# Reading a minibinder's interface with YbeY

The target is endoribonuclease YbeY from Peptoniphilaceae.

Target sequence: MIIQISNRQEDFQIDDELTSDIEKSIRICLLQELNDDNYEISLSFVSESEIRKLNSDYRDKDSVTDVLSFPLDDDFAIQTNLLGDIIICCKRAIEQAKEYNHSIKREIVYLVVHSMFHLLGYDHIDESDRIIMRNKEKSALKEIGIYKDEEFK

Starting minibinder sequence: QDYIIFPFYNPETGTVTARLFAKGGILVLRLDVNSDEPPEVIKSARKGKVSDERREELVEVLAEALEEAREEVREALQ

Predicted structure:
């Protein structure tokens, strides 16, 4: 398993504890869904201005968002272990952690897990897909063990 | 400019990987710091969203950025 982390923002310090929790969390998602962790994931922490630009360019939404996920859906000529890219806005994660009354690190790990299931091909377009994805997220988060027993709503 | 480049150095593998985010696609190139071989294309822009000419241009931009990063890493490791 290879996780490439780029820190491009100064709103929140990305320390070794958080990096370790992220690595553990991604591995748990991979083992749960693929029974194989021989994959590469890109994770970037960006500013509000950078994620706004990416959101505008790729989603036609000129707004800040907390996370963007780019699964490997390009037309490749070769097999690759690269699953895709996760882009996290730390400023939004800080605001959401305060709103939800939990730690910033907990919010970031949640966004990483949520994004991992998008990279793995899940979505929540309809009710049945939403329930399946939510249950798998809950299973992974419980095994990670970073959070108290709380329901995802 | 109409793209964003995110470079990464992995000291465990001795590689530099860079992502270029542009309208119409994402490019990922990688090189080995300990080799003089040119960067390898790992992921390219989506077919049909970017012309072949624009794709080649972006690959060259990212390859040059990776060559510069290789030199910077080599200097830092002296």
């Amino acid at each position: 398993m290879i996780i490439q982390i780029s820190n491009r923002q100064e709103d929140f310090q990305i320390d070794d504890e958080l990096t370790s929790d992220i690595e553990k969390s991604i591995r748990i998602c991979l083992l749960q869904e693929l029974n194989d962790d021989n994959y590469e994931i890109s994770l970037s922490f960006v500013s509000e201005s950078e994620i706004r630009k990416l959101n505008s360019d790729y989603r036609d939404k000129d707004s800040v968002t907390d996370v963007l996920s780019f699964p490997l859906d390009d037309d490749f000529a070769i097999q690759t272990n690269l699953l895709g890219d996760i882009i996290i806005c730390c400023k939004r994660a800080i605001e959401q952690a305060k709103e939800y009354n939990h730690s910033i690190k907990r919010e970031i790990v949640y966004l990483v897990v949520h994004s991992m299931f998008h990279l793995l091909g899940y979505d929540h377009i309809d009710e049945s897909d939403r329930i399946i994805m939510r249950n798998k997220e809950k299973s992974a988060l419980k095994e990670i063990g970073i959070y108290k027993d709380e329901e995802f709503k | 400019q109409d793209y964003i480049i995110f470079p990464f150095y992995n000291p465990e593998t001795g590689t530099v990987t860079a992502r270029l985010f542009a309208k119409g696609g994402i490019l990922v190139l990688r090189l080995d710091v300990n080799s003089d071989e040119p960067p390898e294309v790992i992921k390219s822009a989506r077919k049909g969203k970017v012309s072949d000419e624009r794709r080649e241009e972006l690959v060259e931009v990212l390859a040059e950025a990776l060559e510069e990063a290789r030199e910077e890493v080599r200097e830092a490791l002296q």

Nothing here comes from a binding measurement: every structure and every effect is a computed prediction.

## 1. Positions 6, 8 and 19

Does mutating the binder's phenylalanine 6 to histidine, phenylalanine 8 to histidine and arginine 19 to lysine reduce binding? Yes, predicted binding falls below that of the reference, meaning the best design so far, here the starting one.

The first strand trades two hydrophobic rings for more polar ones, while the second keeps a positive charge with fewer hydrogen-bond donors. Neither design is placed reliably on the target, so contacts cannot explain the loss. The mutations are dropped.

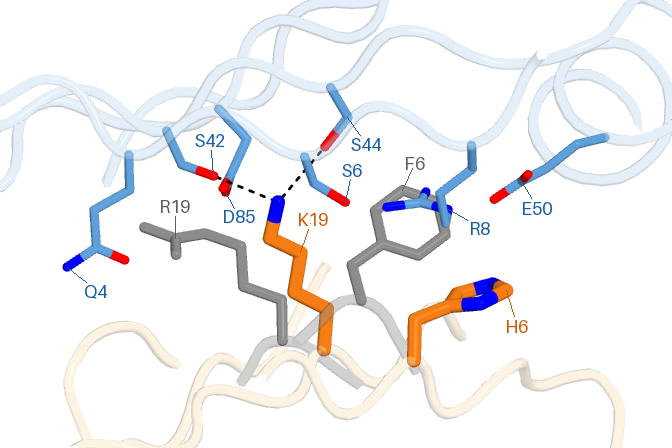
Arginine 19 to lysine and phenylalanine 6 to histidine, with old side chains gray, new ones orange and target residues, including Gln4, Arg8 and Asp85, blue. In every panel, a dashed line is a polar contact in that particular model; the discussion ignores those that don't recur across predictions.

## 2. Positions 23, 42 and 44

What follows from changing lysine 23 to arginine, isoleucine 42 to valine and serine 44 to proline? Predicted binding is reduced, and the reference stays.

Position 23 is in a loop and the others are in the fourth strand. Proline lacks a backbone amide hydrogen and often disrupts strands, but with three mutations and no dependable pose, that explanation is only a guess.

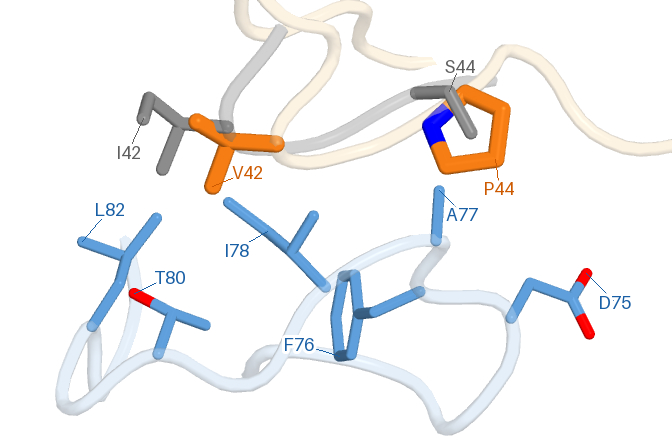
Serine 44 to proline and isoleucine 42 to valine, with target Phe76, Ile78 and Thr80.

## 3. Position 45

Is alanine 45 to lysine likely to improve, impair or maintain binding? It is predicted to impair it, and is set aside.

A long, positive side chain replaces a methyl group on the fourth strand. The binder's placement remains uncertain, leaving no contacts to interpret.

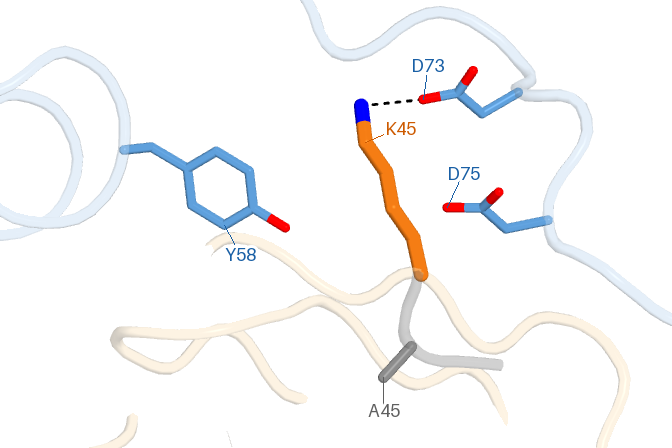
Alanine 45 to lysine, with target Tyr58, Asp73 and Asp75.

## 4. Positions 6 and 21

Do phenylalanine 6 to methionine and phenylalanine 21 to threonine weaken binding? Yes, in the prediction they do, so both phenylalanines stay.

The first and second strands each lose an aromatic ring. Useful hydrophobic surface may go with them, though there is no trustworthy complex to confirm this.

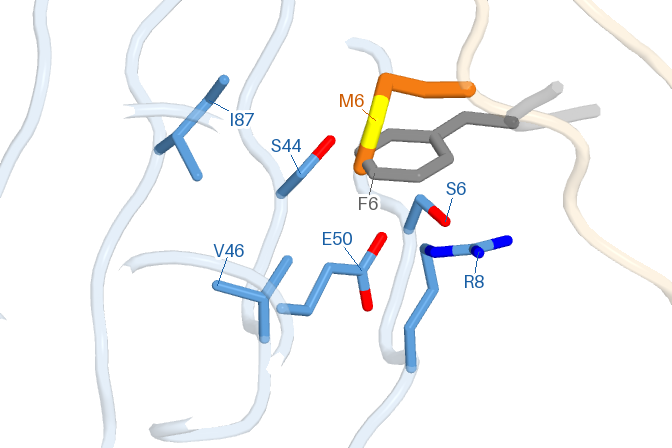
Phenylalanine 6 to methionine, with target Arg8, Val46 and Ile87.

## 5. Positions 22, 30 and 43

How does binding respond to alanine 22 to phenylalanine, arginine 30 to lysine and lysine 43 to histidine? It is predicted to be about the same, and the reference is unchanged.

This variant does have readable contacts. On the second strand, Phe22 hydrogen-bonds through its backbone to target Tyr58, and on the fourth, His43 rests against target Leu72. Lys30, on the third, finds no lasting partner. A defined pose evidently need not bring better predicted binding.

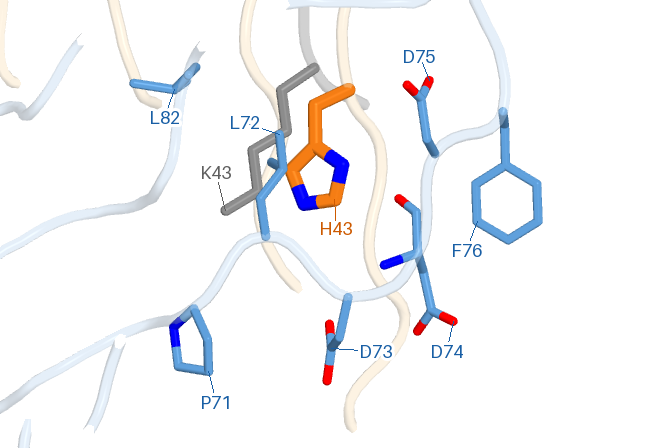
Lysine 43 to histidine, with target Leu72, Asp73 and Phe76.

## 6. Position 28

Should valine 28 to alanine help, hurt or make no difference? Computed binding is roughly maintained, and valine stays.

The shortened side chain, on the third strand, makes no consistent contact with the target, which fits the neutral result.

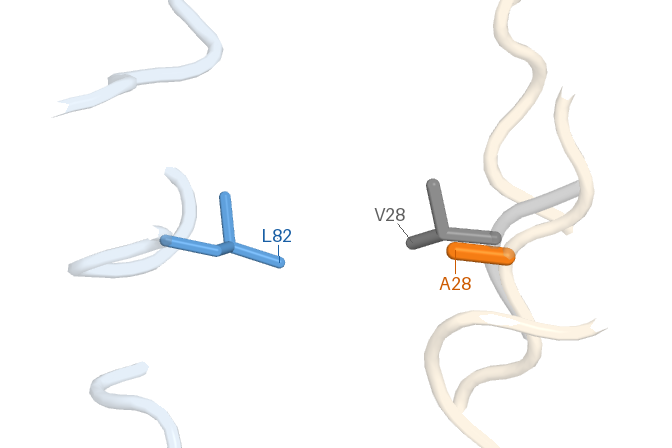
Valine 28 to alanine, with target Leu82.

## 7. Positions 21 and 42

Do phenylalanine 21 to leucine and isoleucine 42 to tyrosine reduce binding? Yes, modelled binding declines, and neither is kept.

Leucine preserves hydrophobicity without the flat ring, while tyrosine replaces a branched side chain with a bulkier one. Lacking a reliable pose, we cannot tell which matters.

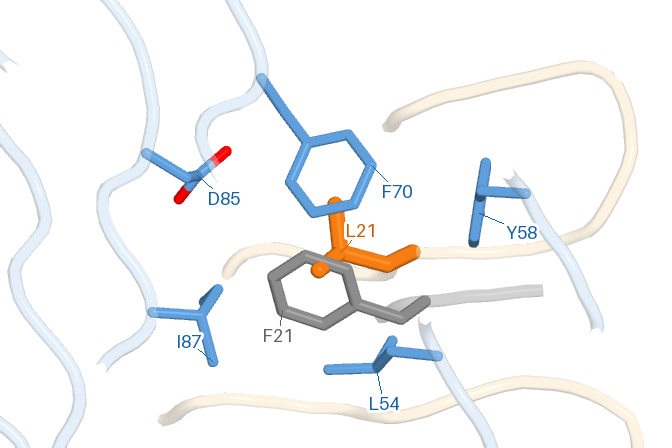
Phenylalanine 21 to leucine, with target Leu54, Tyr58 and Phe70.

## 8. Positions 8, 21 and 46

What is the consequence of phenylalanine 8 to glutamine, phenylalanine 21 to histidine and arginine 46 to glutamate? Predicted binding is reduced, so the starting design remains the reference.

Two strand positions become more polar and a loop charge reverses, again with no settled placement. Every variant replacing Phe6, Phe8 or Phe21 has fared worse, suggesting that these binder rings matter, although none has been changed alone.

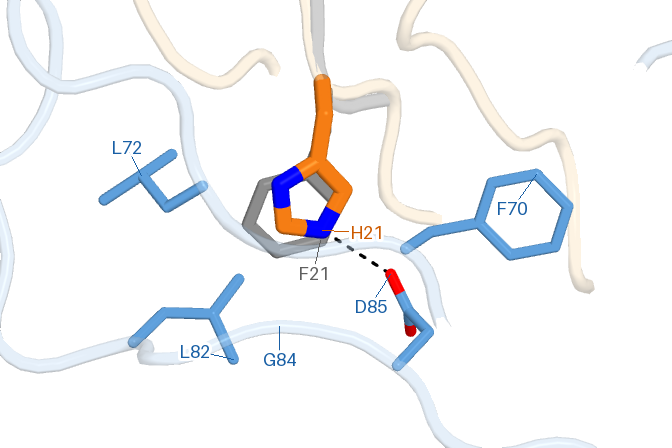
Phenylalanine 21 to histidine, with the old binder laid onto the new pose, near target Phe70, Leu72 and Asp85.

## 9. Positions 10, 25, 43 and 45

Taken together, do asparagine 10 to isoleucine, glycine 25 to serine, lysine 43 to tyrosine and alanine 45 to lysine improve, impair or maintain binding? They are predicted to improve it, and this variant becomes the reference.

Where the pose was uncertain, the fourth strand now engages a target loop. Tyr43 lies against target Leu72, Phe76 and Ala77 and hydrogen-bonds to the backbone of target Asp73, a setting suited to a ring with a polar tip. Lys45 forms a salt bridge with that same aspartate. On the first strand, Ile10 meets target Gln4, while the binder's Ser25 has no steady partner.

Lys45 alone is unfavorable in variant 3, so its value may depend on the accompanying mutations. No single one can take the credit.

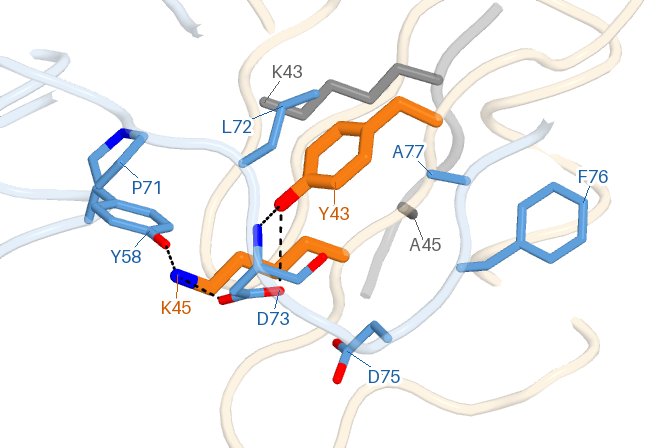
Lysine 43 to tyrosine and alanine 45 to lysine, with target Leu72, Asp73, Phe76 and Ala77.

## 10. Positions 17 and 34

Do threonine 17 to serine and asparagine 34 to aspartate reduce binding? No, predicted binding increases, and both join the reference.

Position 17, on the second strand, only grazes target Gln4 before and after, and loop position 34 has no stable contact in either form. Elsewhere, binder Ile4 gains contact with target Glu50, while binder Lys47 loses a hydrogen bond to the backbone of target Tyr58. These shifts do not clearly explain the gain.

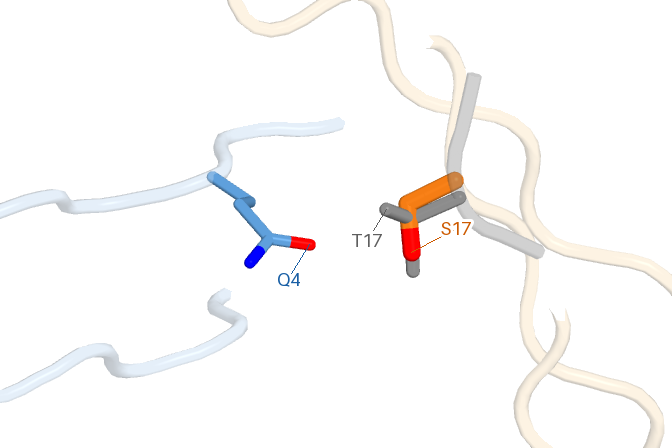
Threonine 17 to serine, with target Gln4.

## 11. Position 35

What does serine 35 to threonine do to binding? The prediction is essentially unaltered, so serine stays.

The mutation adds a methyl group at a loop position where neither residue holds on to the target.

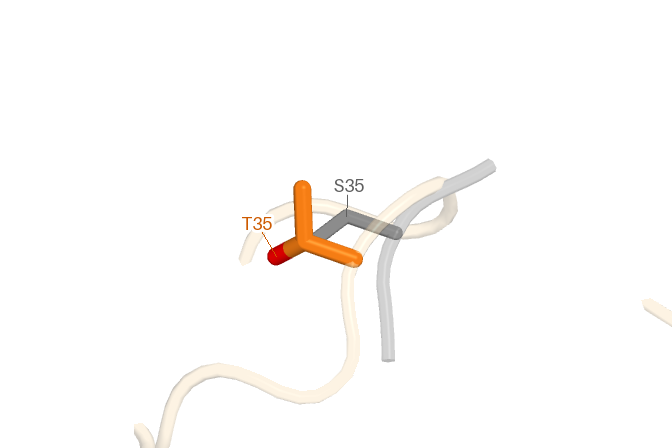
Serine 35 to threonine, with no target residue close enough to draw.

## 12. Position 46

Is arginine 46 to tyrosine likely to strengthen, weaken or preserve binding? It is predicted to strengthen it greatly, giving a new reference.

In this binder loop, arginine only brushes target Asp75, and tyrosine makes no persistent contact at all. The gains lie elsewhere: the backbone of binder Gly24 hydrogen-bonds to target Tyr58, and binder Lys45 settles against target Phe76. Meanwhile, binder Ile4 leaves target Glu50, and binder Arg19 loses its hydrogen bond and packing with target Ser42. Tyrosine may therefore act indirectly, by changing how the binder sits.

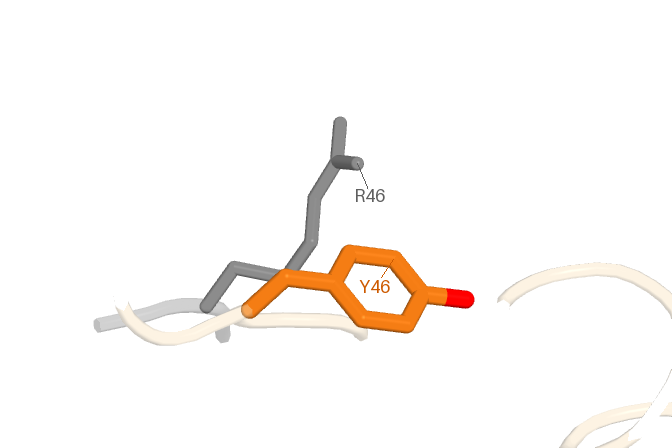
Arginine 46 to tyrosine, with no target residue near enough to show.

## 13. Positions 35 and 46

Do serine 35 to threonine and tyrosine 46 to lysine reduce binding? Yes, predicted binding drops sharply, and both are discarded.

Thr35 has no regular target partner, and Lys46 skims target Asp75 as arginine did. The bond from binder Gly24 to target Tyr58 disappears, as does the packing of binder Tyr43 and Lys45 against target Asp73 and Phe76, respectively. Binder Arg19 gains packing against target Asp85. Given variant 11, position 46 is the likelier cause: a nearby acid does not guarantee that a positive residue helps.

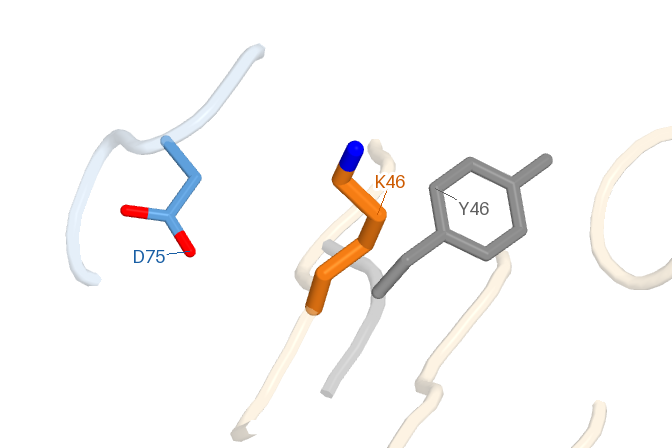
Tyrosine 46 to lysine, with target Asp75.

## 14. Positions 12 and 19

What comes of glutamate 12 to leucine and arginine 19 to phenylalanine? Computed binding is greatly reduced, and the reference stands.

The binder's loop residue Glu12 touches target Ile2, but leucine does not. Binder Arg19 hydrogen-bonds to target Gln4, leans on Leu82 and forms a salt bridge with Asp85. Phenylalanine instead contacts target Ser42, Leu72, Leu82 and Asp85, but can supply neither polar interaction, and plausibly leaves the aspartate's charge poorly satisfied.

Although binder Ser17 picks up a hydrogen bond to target Gln4, binder Ile5 loses its backbone bond to target Arg8, and binder Ile10 parts from target Ile2. Either mutation could contribute to the loss.

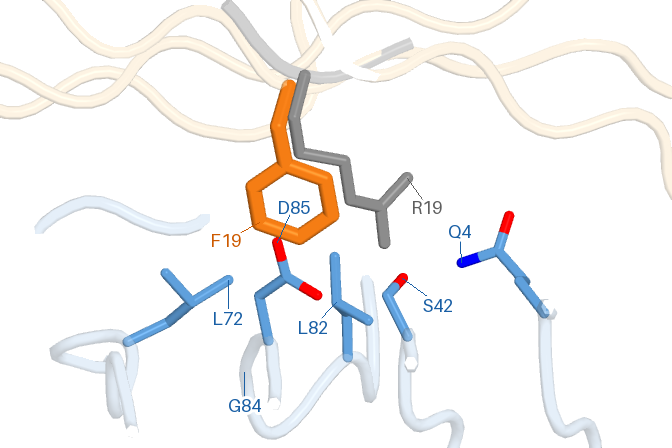
Arginine 19 to phenylalanine, with target Gln4, Ser42, Leu72, Leu82 and Asp85.

## 15. Position 35

With Tyr46 in place, does serine 35 to threonine improve, impair or maintain binding? It is expected to maintain it, and is not adopted.

The loop residue still lacks a firm target contact, though binder Arg19 gains packing against target Asp85. Because the reference is the same as in variant 13, this points more firmly to Lys46 as the source of that loss.

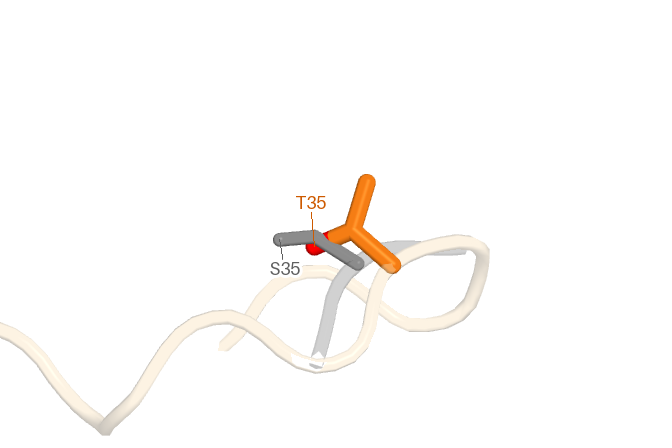
Serine 35 to threonine, with no target residue within drawing distance.

## 16. Positions 7, 22 and 27

Do proline 7 to isoleucine, alanine 22 to serine and leucine 27 to isoleucine reduce binding? No, they increase predicted binding, and all are kept.

Pro7 lightly touches target Ser6 and Arg8, and Ile7 only the serine. Position 22 retains its backbone hydrogen bond to target Tyr58, and position 27 remains without a steady contact. Binder Asp2 gains a salt bridge to target Lys53 while nearing the like-charged Asp57, and binder Phe8 loses contact with target Ser42. Isoleucine generally suits strands better than proline, so a more regular sheet is a possible reason, but no variant separates these mutations.

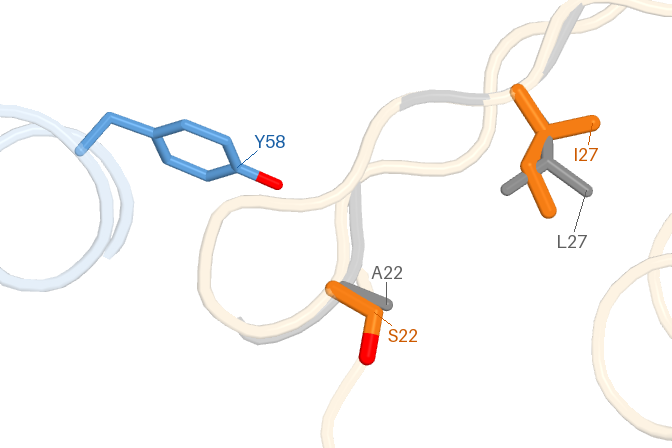
Alanine 22 to serine and leucine 27 to isoleucine, with target Tyr58.

## The resulting design

Variant 16 is the best overall, with a confidently modelled interface and far better predicted binding than the start.

Final sequence: QDYIIFIFYIPETGTVSARLFSKGSIIVLRLDVDSDEPPEVIYSKYKGKVSDERREELVEVLAEALEEAREEVREALQ

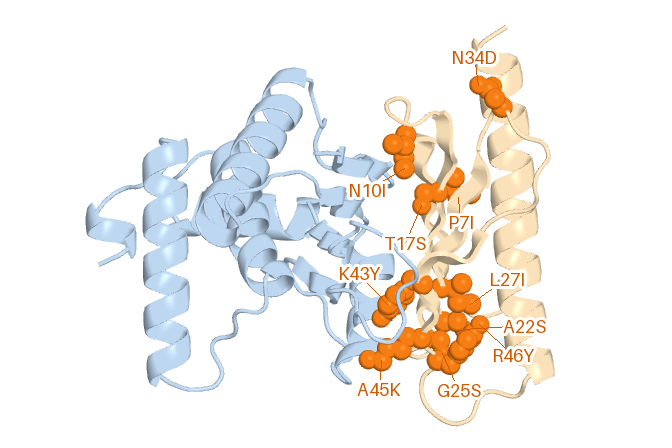
The whole final complex, with the target pale blue, the binder pale orange and side chains that differ from the start as orange spheres.

## What this target wants from a binder

The predictions favor an aromatic face on the binder's strands. Phe6 covers target Arg8, Ser44, Val46 and Ile87, Phe8 lies along target Gln4 to Ser6, and Phe21 and Ile26 share target Tyr58 and Phe70. Backbone hydrogen bonds add to this, from binder positions 22, 24 and 25 to target Tyr58, and from binder Ile42 and Ser44 to target Ile78 and Phe76.

The favored design also matches the target's acids with positive side chains: Arg19 for Asp85, Arg30 for Glu40 and Lys45 for Asp73. It places Tyr43 against the target loop around Leu72, and has tyrosine at position 46, the clearest single gain despite its lack of steady contact.

The predictions argue against arginine or lysine at position 46. More tentatively, since the evidence comes from combined mutations, they disfavor replacing Phe6, Phe8 or Phe21, putting proline at position 44, or exchanging the binder's Glu12 and Arg19 for hydrophobic residues.